The starting design was a helical minibinder of 92 residues, set against polyhydroxyalkanoic acid synthase from Alphaproteobacteria.

Target sequence: MAKPLVVVIPHQLGLAEAHRRLDGGIGEAKALLQKAGLSMADASWEGERLSFVVGALNQKVDGHIDVAEDTVRVEVNLPRILSLFASKVQQVIGHNGTKLLTKK

Starting binder sequence: SEEELKRRLRRRYKRMARRVRRSLDRAIRRAEEKGDPKSREKARRLRELREQLSDLERDFRENEGRLSVNQIRFYIKALKAMRKARRSILAQ

All structures and binding effects described here were computed rather than measured, and they could be mistaken.

The binder faced the target with its second and third helices. From helix 3, Phe74 lay against the target's Leu38, Leu57, Leu82 and Phe85, while Tyr75, Ala78, Ala81 and Met82 added nonpolar contacts. From helix 2, Leu56 met the target's Leu57, Asn63 met its Asn58, and Glu51 and Asp55 formed salt bridges with its Arg80. Each new design was made from the best one so far, called the template, and compared with it.

## Design 1: D55H+L56W

Against the target, the D55H+L56W form was predicted to perform on a par with the template, which was kept. The binder's His55 still touched target Ile81, and Trp56 reached beyond target Leu57 to Leu84 and hydrogen-bonded to the Ile81 backbone. Binder positions 51 and 55 lost their salt bridges to target Arg80, while Glu48 gained one. Gains and losses may have cancelled.

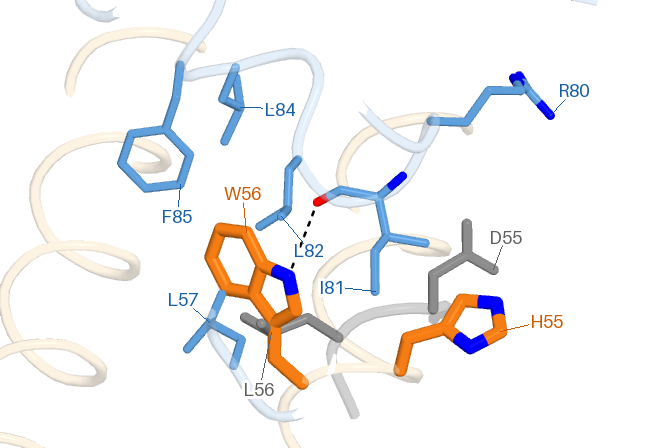
L56W and D55H near target Leu57, Arg80, Ile81 and Leu84, with old side chains in gray, new ones in orange and target residues in blue. Here and below, any dashes link polar atoms that lie close in one sampled model; the text counts only contacts that most of the models share.

## Design 2: D59E

The D59E variant's predicted affinity seemed about the same as the template's, so it was not carried forward. The binder's Asp59 had only grazed the target, and the longer glutamate reached a hydrogen bond with target Gln59. Exposed hydrogen bonds often add little, because they replace bonds to water.

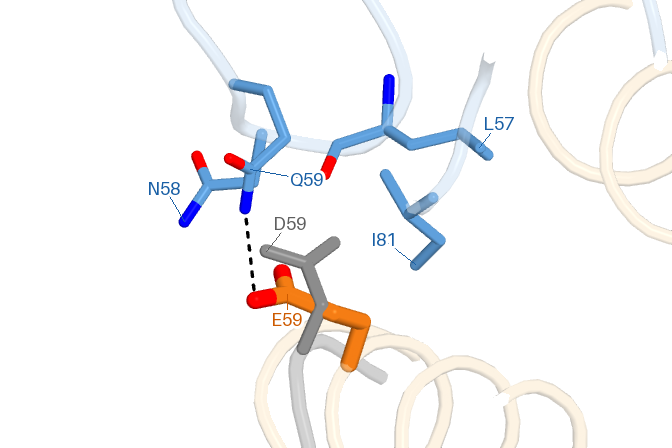
D59E beside target Leu57, Asn58, Gln59 and Ile81.

## Design 3: K34R+E51D

Were K34R+E51D adopted, the target was expected to be held about equally tightly, and the template stayed. Binder position 34, on helix 1, had no lasting target contact with either side chain. Shortening Glu51 to aspartate broke its salt bridge with target Arg80, suggesting that this pairing contributed little.

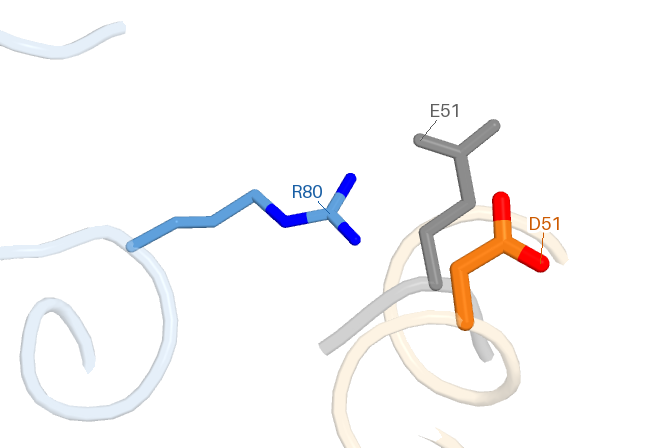
E51D beside target Arg80.

## Design 4: A78V

Predicted binding by the A78V variant surpassed that of the template. Like alanine, valine rested on target Phe85, and its two extra methyl groups probably filled the nonpolar space more fully. The binder's Asp59 also settled against target Leu57, and its Lys77 against Phe85. This design became the template.

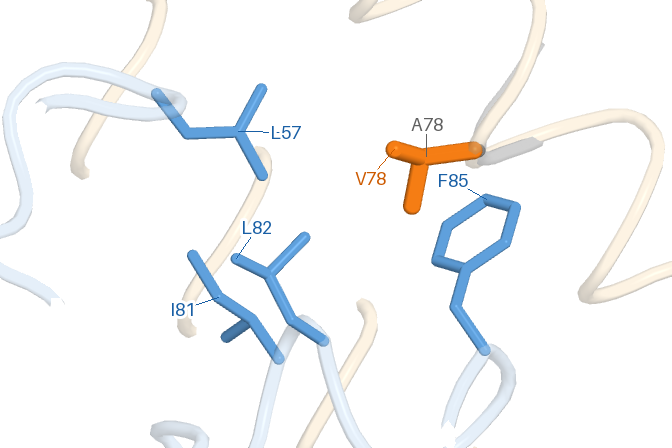
A78V among target Leu57, Ile81, Leu82 and Phe85.

## Design 5: L56Y+A85G

L56Y+A85G in the binder strongly disfavored modelled binding and was dropped. The binder's Leu56 had touched target Leu57, and Ala85 had just brushed target Leu84. The variant could not be placed reliably, so its contacts were unknown. A poorly accommodated tyrosine hydroxyl or a helix loosened by glycine could have been responsible.

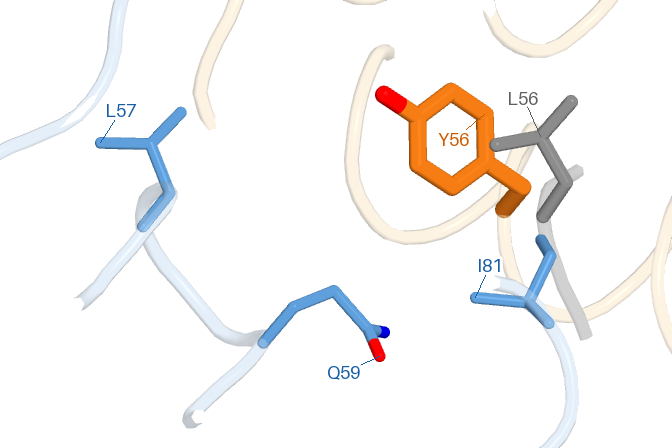
L56Y with target Leu57, Gln59 and Ile81.

## Design 6: L56I+F74E

All told, the L56I+F74E variant was predicted to bind far more weakly than the template, and no dependable arrangement of the complex emerged. The binder's Phe74 had nestled among target Leu38, Leu57 and Leu82, where burying a charged glutamate would probably be costly. The isoleucine's share could not be separated, and neither replacement was kept.

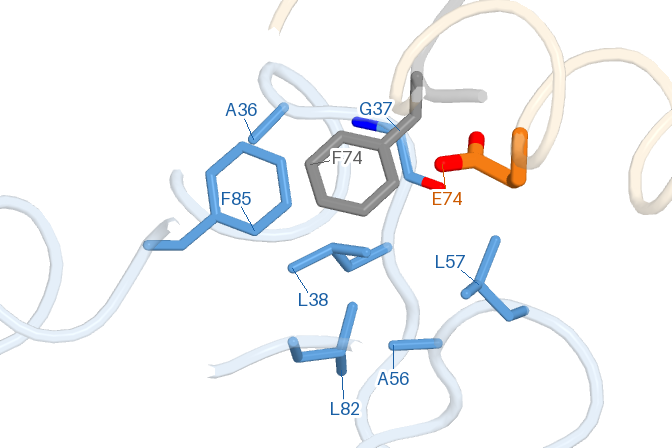
F74E with target Leu38, Leu57, Leu82 and Phe85.

## Design 7: F74A

The F74A form performed worse than the template in the prediction and was set aside. Alanine scarcely reached target Ala36 and Leu57, giving up the ring's packing against the leucine cluster. The binder's Leu56 and Asp59 also lost touch with Leu57. This single replacement suggested that bulk at position 74 supported the surrounding interface.

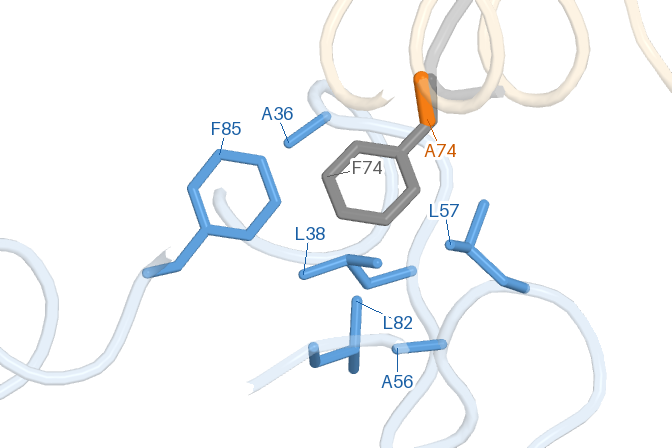
F74A with target Ala36, Leu38, Leu57 and Leu82.

## Design 8: N63L+Y75F

The N63L+Y75F variant's computed affinity appeared far lower than that of the template, which stood. The binder's Leu63 still touched target Asn58 but could not reproduce asparagine's hydrogen bond. Phe75 stayed on target Leu57, while binder residues 56 and 59 came away from it. Losing the amide, the tyrosine hydroxyl or both may have mattered.

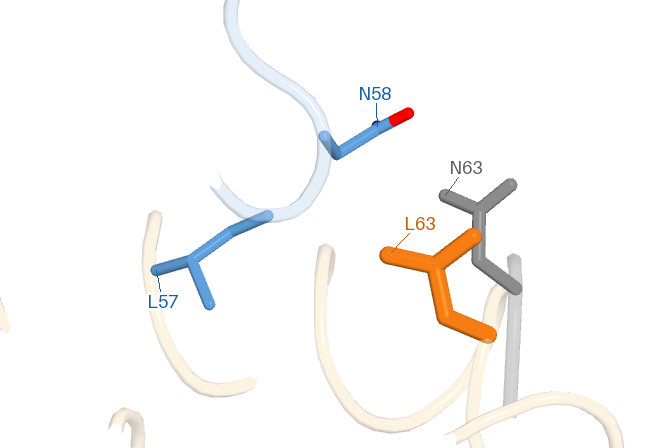
N63L beside target Leu57 and Asn58.

## Design 9: Q71S+V78E

With Q71S+V78E, the target was expected to be held far more weakly, and the pair was discarded. No trustworthy binding geometry was found. In the template, Gln71 had leaned on target Gly37 and Val78 on target Phe85. A carboxylate facing that aromatic ring was a plausible cause, though shortening residue 71 may have contributed.

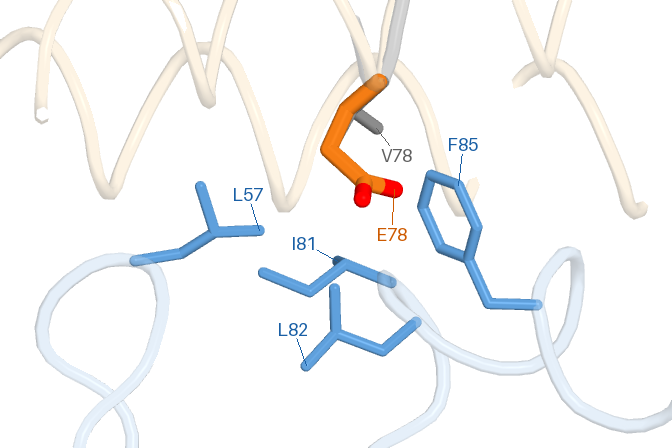
V78E, with the variant laid onto the earlier design's pose, near target Leu57, Ile81, Leu82 and Phe85.

## Design 10: L24I+E51D

Modelled binding by the L24I+E51D variant resembled that of the template, which was retained. Binder residue 24 made no persistent target contact before or after. Asp51 again gave up the salt bridge to target Arg80, whose backbone gained a hydrogen bond from the binder's Gln52. Once more the bridge looked dispensable.

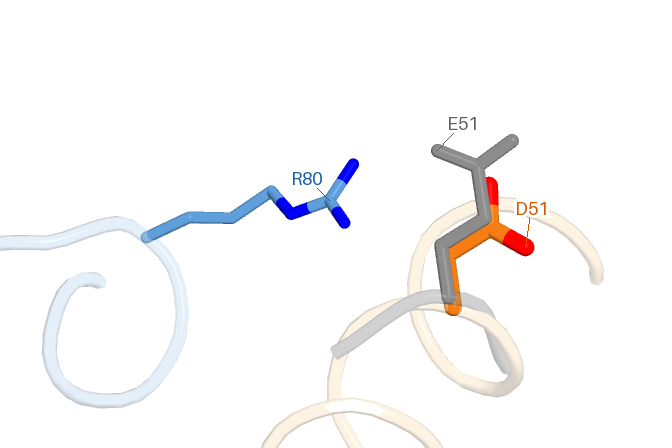
E51D next to the target's Arg80.

## Design 11: L56E+A81L

Within the binding region, L56E+A81L was predicted to disfavor binding severely and was not adopted. The binder's Leu56 had met target Leu57, and its Ala81 target Phe85, but the variant's placement was too uncertain to assign contacts. Glutamate may have brought charge to a nonpolar surface, or leucine may have crowded a close approach.

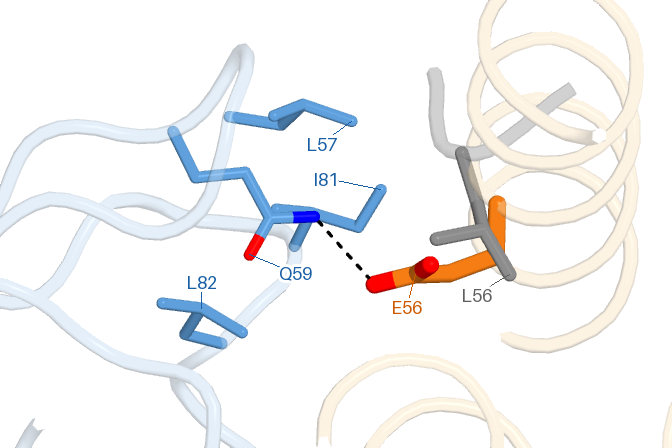
L56E with target Leu57, Gln59, Ile81 and Leu82.

## Design 12: Q52F

Overall, the Q52F variant was computed to bind more weakly, leaving the template in place. Phenylalanine preserved glutamine's contact with target Arg80 and added Leu84, but the binder's Lys77 left target Phe85. The contacts did not clearly explain the decline.

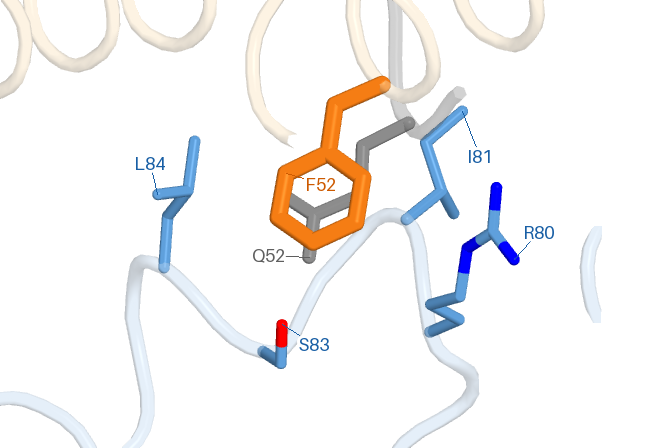
Q52F beside target Arg80, Ile81, Ser83 and Leu84.

## Design 13: L56A+F74L

Against the target, the L56A+F74L form was predicted to perform far worse than the template and was dropped. The binder's Ala56 no longer reached target Leu57, and Leu74 held Leu38 and Leu57 but lost Leu82. The binder shifted, shedding other contacts, including Asp55's salt bridge to target Arg80. Trimming two nonpolar side chains together probably left it poorly seated.

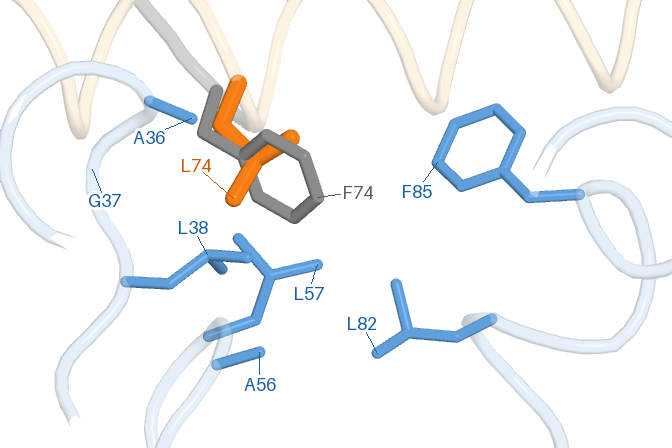
F74L among target Leu38, Leu57, Leu82 and Phe85.

## Design 14: D55E+Y75F

Compared with the template's, the D55E+Y75F variant's predicted affinity seemed lower, and it was passed over. The binder's Glu55 kept its charge yet lost the salt bridge to target Arg80 and most of its contact with Ile81. Phe75 remained against target Leu57. Y75F had now appeared in two declines, though never alone, so blame stayed uncertain.

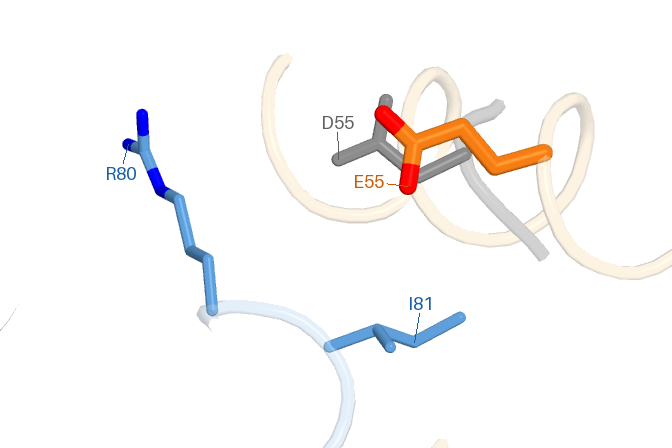
D55E beside target Arg80 and Ile81.

## Design 15: N63Y+Q71S

Had N63Y+Q71S been adopted, the predicted hold on the target would have been weaker. The binder's Tyr63 lay against target Asn58 without the former hydrogen bond, and Ser71 hardly reached target Gly37. As with N63L, the result was consistent with a useful amide at position 63, without isolating it.

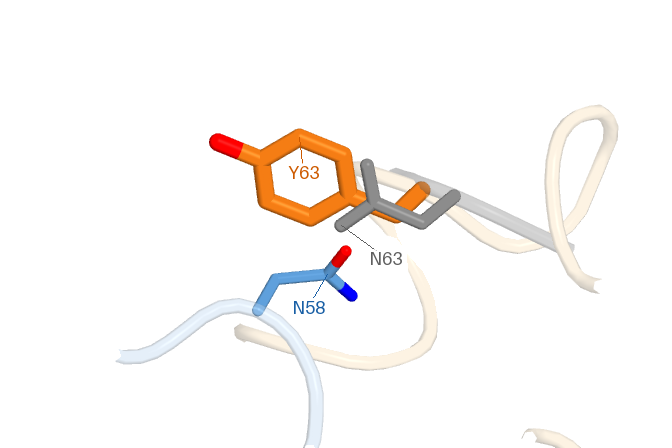
N63Y beside target Asn58.

## Design 16: D55Q+D59W

Computed binding by the D55Q+D59W variant far surpassed that of the template. Where the binder's Asp59 had packed only against target Leu57, tryptophan spread across Leu57, Gln59 and Ile81. Binder residues 52, 78 and 82 also closed on Ile81, while Gln55 surrendered the Arg80 salt bridge and had no stable contact. The broad indole ring probably drove the gain by burying nonpolar surface, although neither replacement was tried alone. This design became the template.

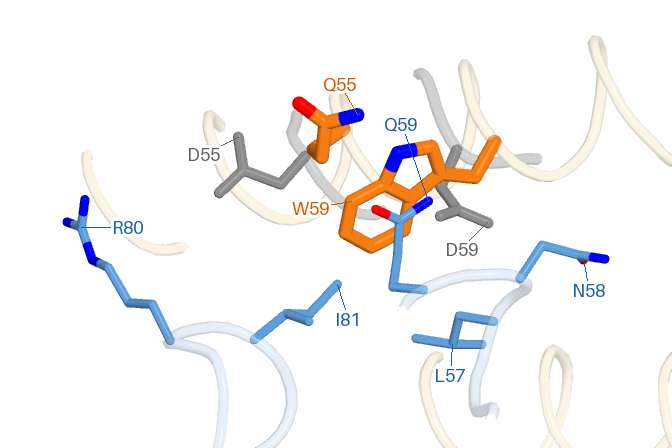
D59W and D55Q with target Leu57, Gln59, Arg80 and Ile81.

## Design 17: Q52R+F74L

At the binding surface, Q52R+F74L disfavored predicted binding and was not kept. Binder residue 52 traded target Ile81 for Arg80, bringing two positive charges together. Leu74 retained target Leu57 but lost Leu38 and Leu82. Both repulsion and thinner packing were plausible causes.

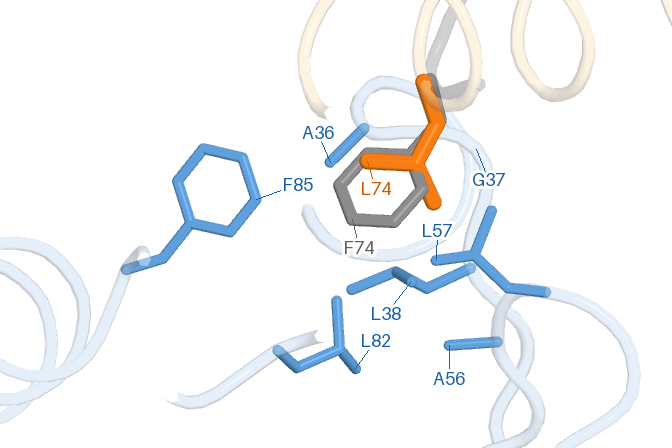
F74L near target Leu38, Leu57 and Leu82.

## Design 18: K77L

All told, the K77L variant was predicted to bind much as the template did, so lysine stayed. Leucine turned a glancing contact with target Phe85 into fuller packing. That ring may already have been adequately covered by neighboring binder residues.

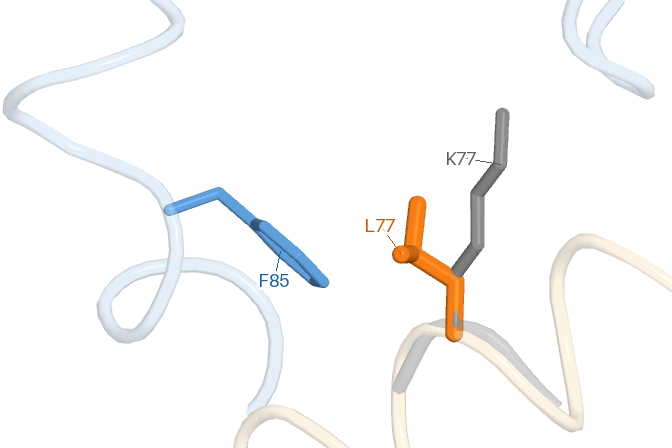
K77L beside target Phe85.

## Design 19: Q52N+L67N

Against the target, the Q52N+L67N form was predicted to perform better than the template. The binder's Asn52 maintained contact with target Ile81, which gained Gln55 as a partner but lost Val78 and Met82. In the binder's loop, Leu67 had only skimmed target Asn58, whereas Asn67 hydrogen-bonded to it. That polar match may explain the gain, though the replacements were not separated. Both were carried forward.

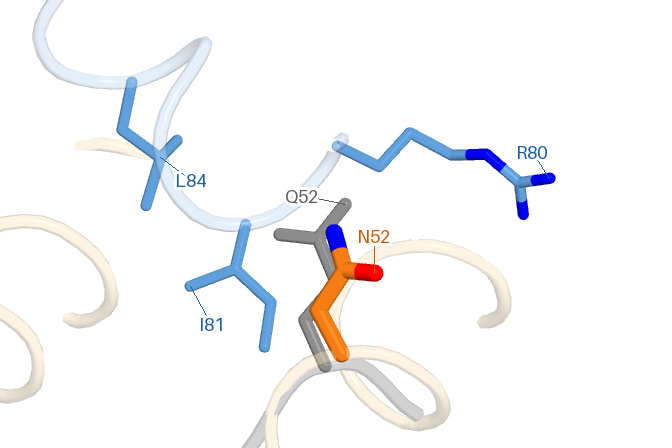
Q52N with target Arg80, Ile81 and Leu84.

## The resulting binder

Design 19 was the best overall, combining Q52N+D55Q+D59W+L67N+A78V. It was predicted to bind far better than the starting design, and its interface was modelled with confidence.

Final binder sequence: SEEELKRRLRRRYKRMARRVRRSLDRAIRRAEEKGDPKSREKARRLRELRENLSQLERWFRENEGRNSVNQIRFYIKVLKAMRKARRSILAQ

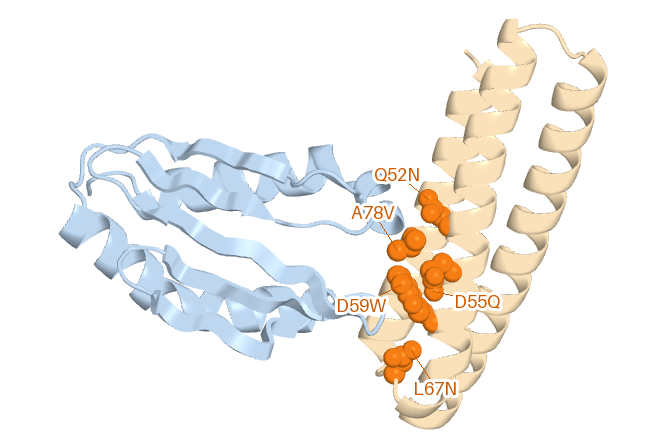
The whole final complex, with the target in pale blue, the binder in pale orange and side chains that differ from the start as orange spheres.

## What this target wanted

The predictions favored close nonpolar coverage of the target's Leu38, Leu57, Ile81, Leu82 and Phe85. On the binder, that meant phenylalanine at 74 and valine at 78, both supported by single replacements, and tryptophan at 59, which arrived with Gln55. Leucine suited position 56, where tryptophan was also tolerated in one pairing, and small Ala81 lay against target Leu84 and Phe85.

Around this core, the predictions favored neutral polar groups near target Asn58: the binder's Asn63, Asn67 and Tyr75, the last two hydrogen-bonding to it in the final model. The binder's Asn70 bonded to the backbone of target Lys35, Gln71 rested on target Gly37, and amides at 52 and 55 met target Ile81. Support for these choices came mostly from paired replacements or contacts alone. Salt bridges to target Arg80 appeared unnecessary.

The predictions argued against shrinking the binder's Phe74 or placing phenylalanine at 52. Less certainly, because each came with a second replacement, they also discouraged glutamate at 56, 74 or 78, tyrosine or alanine at 56, arginine at 52, and giving up Asn63, Gln71 or the Tyr75 hydroxyl.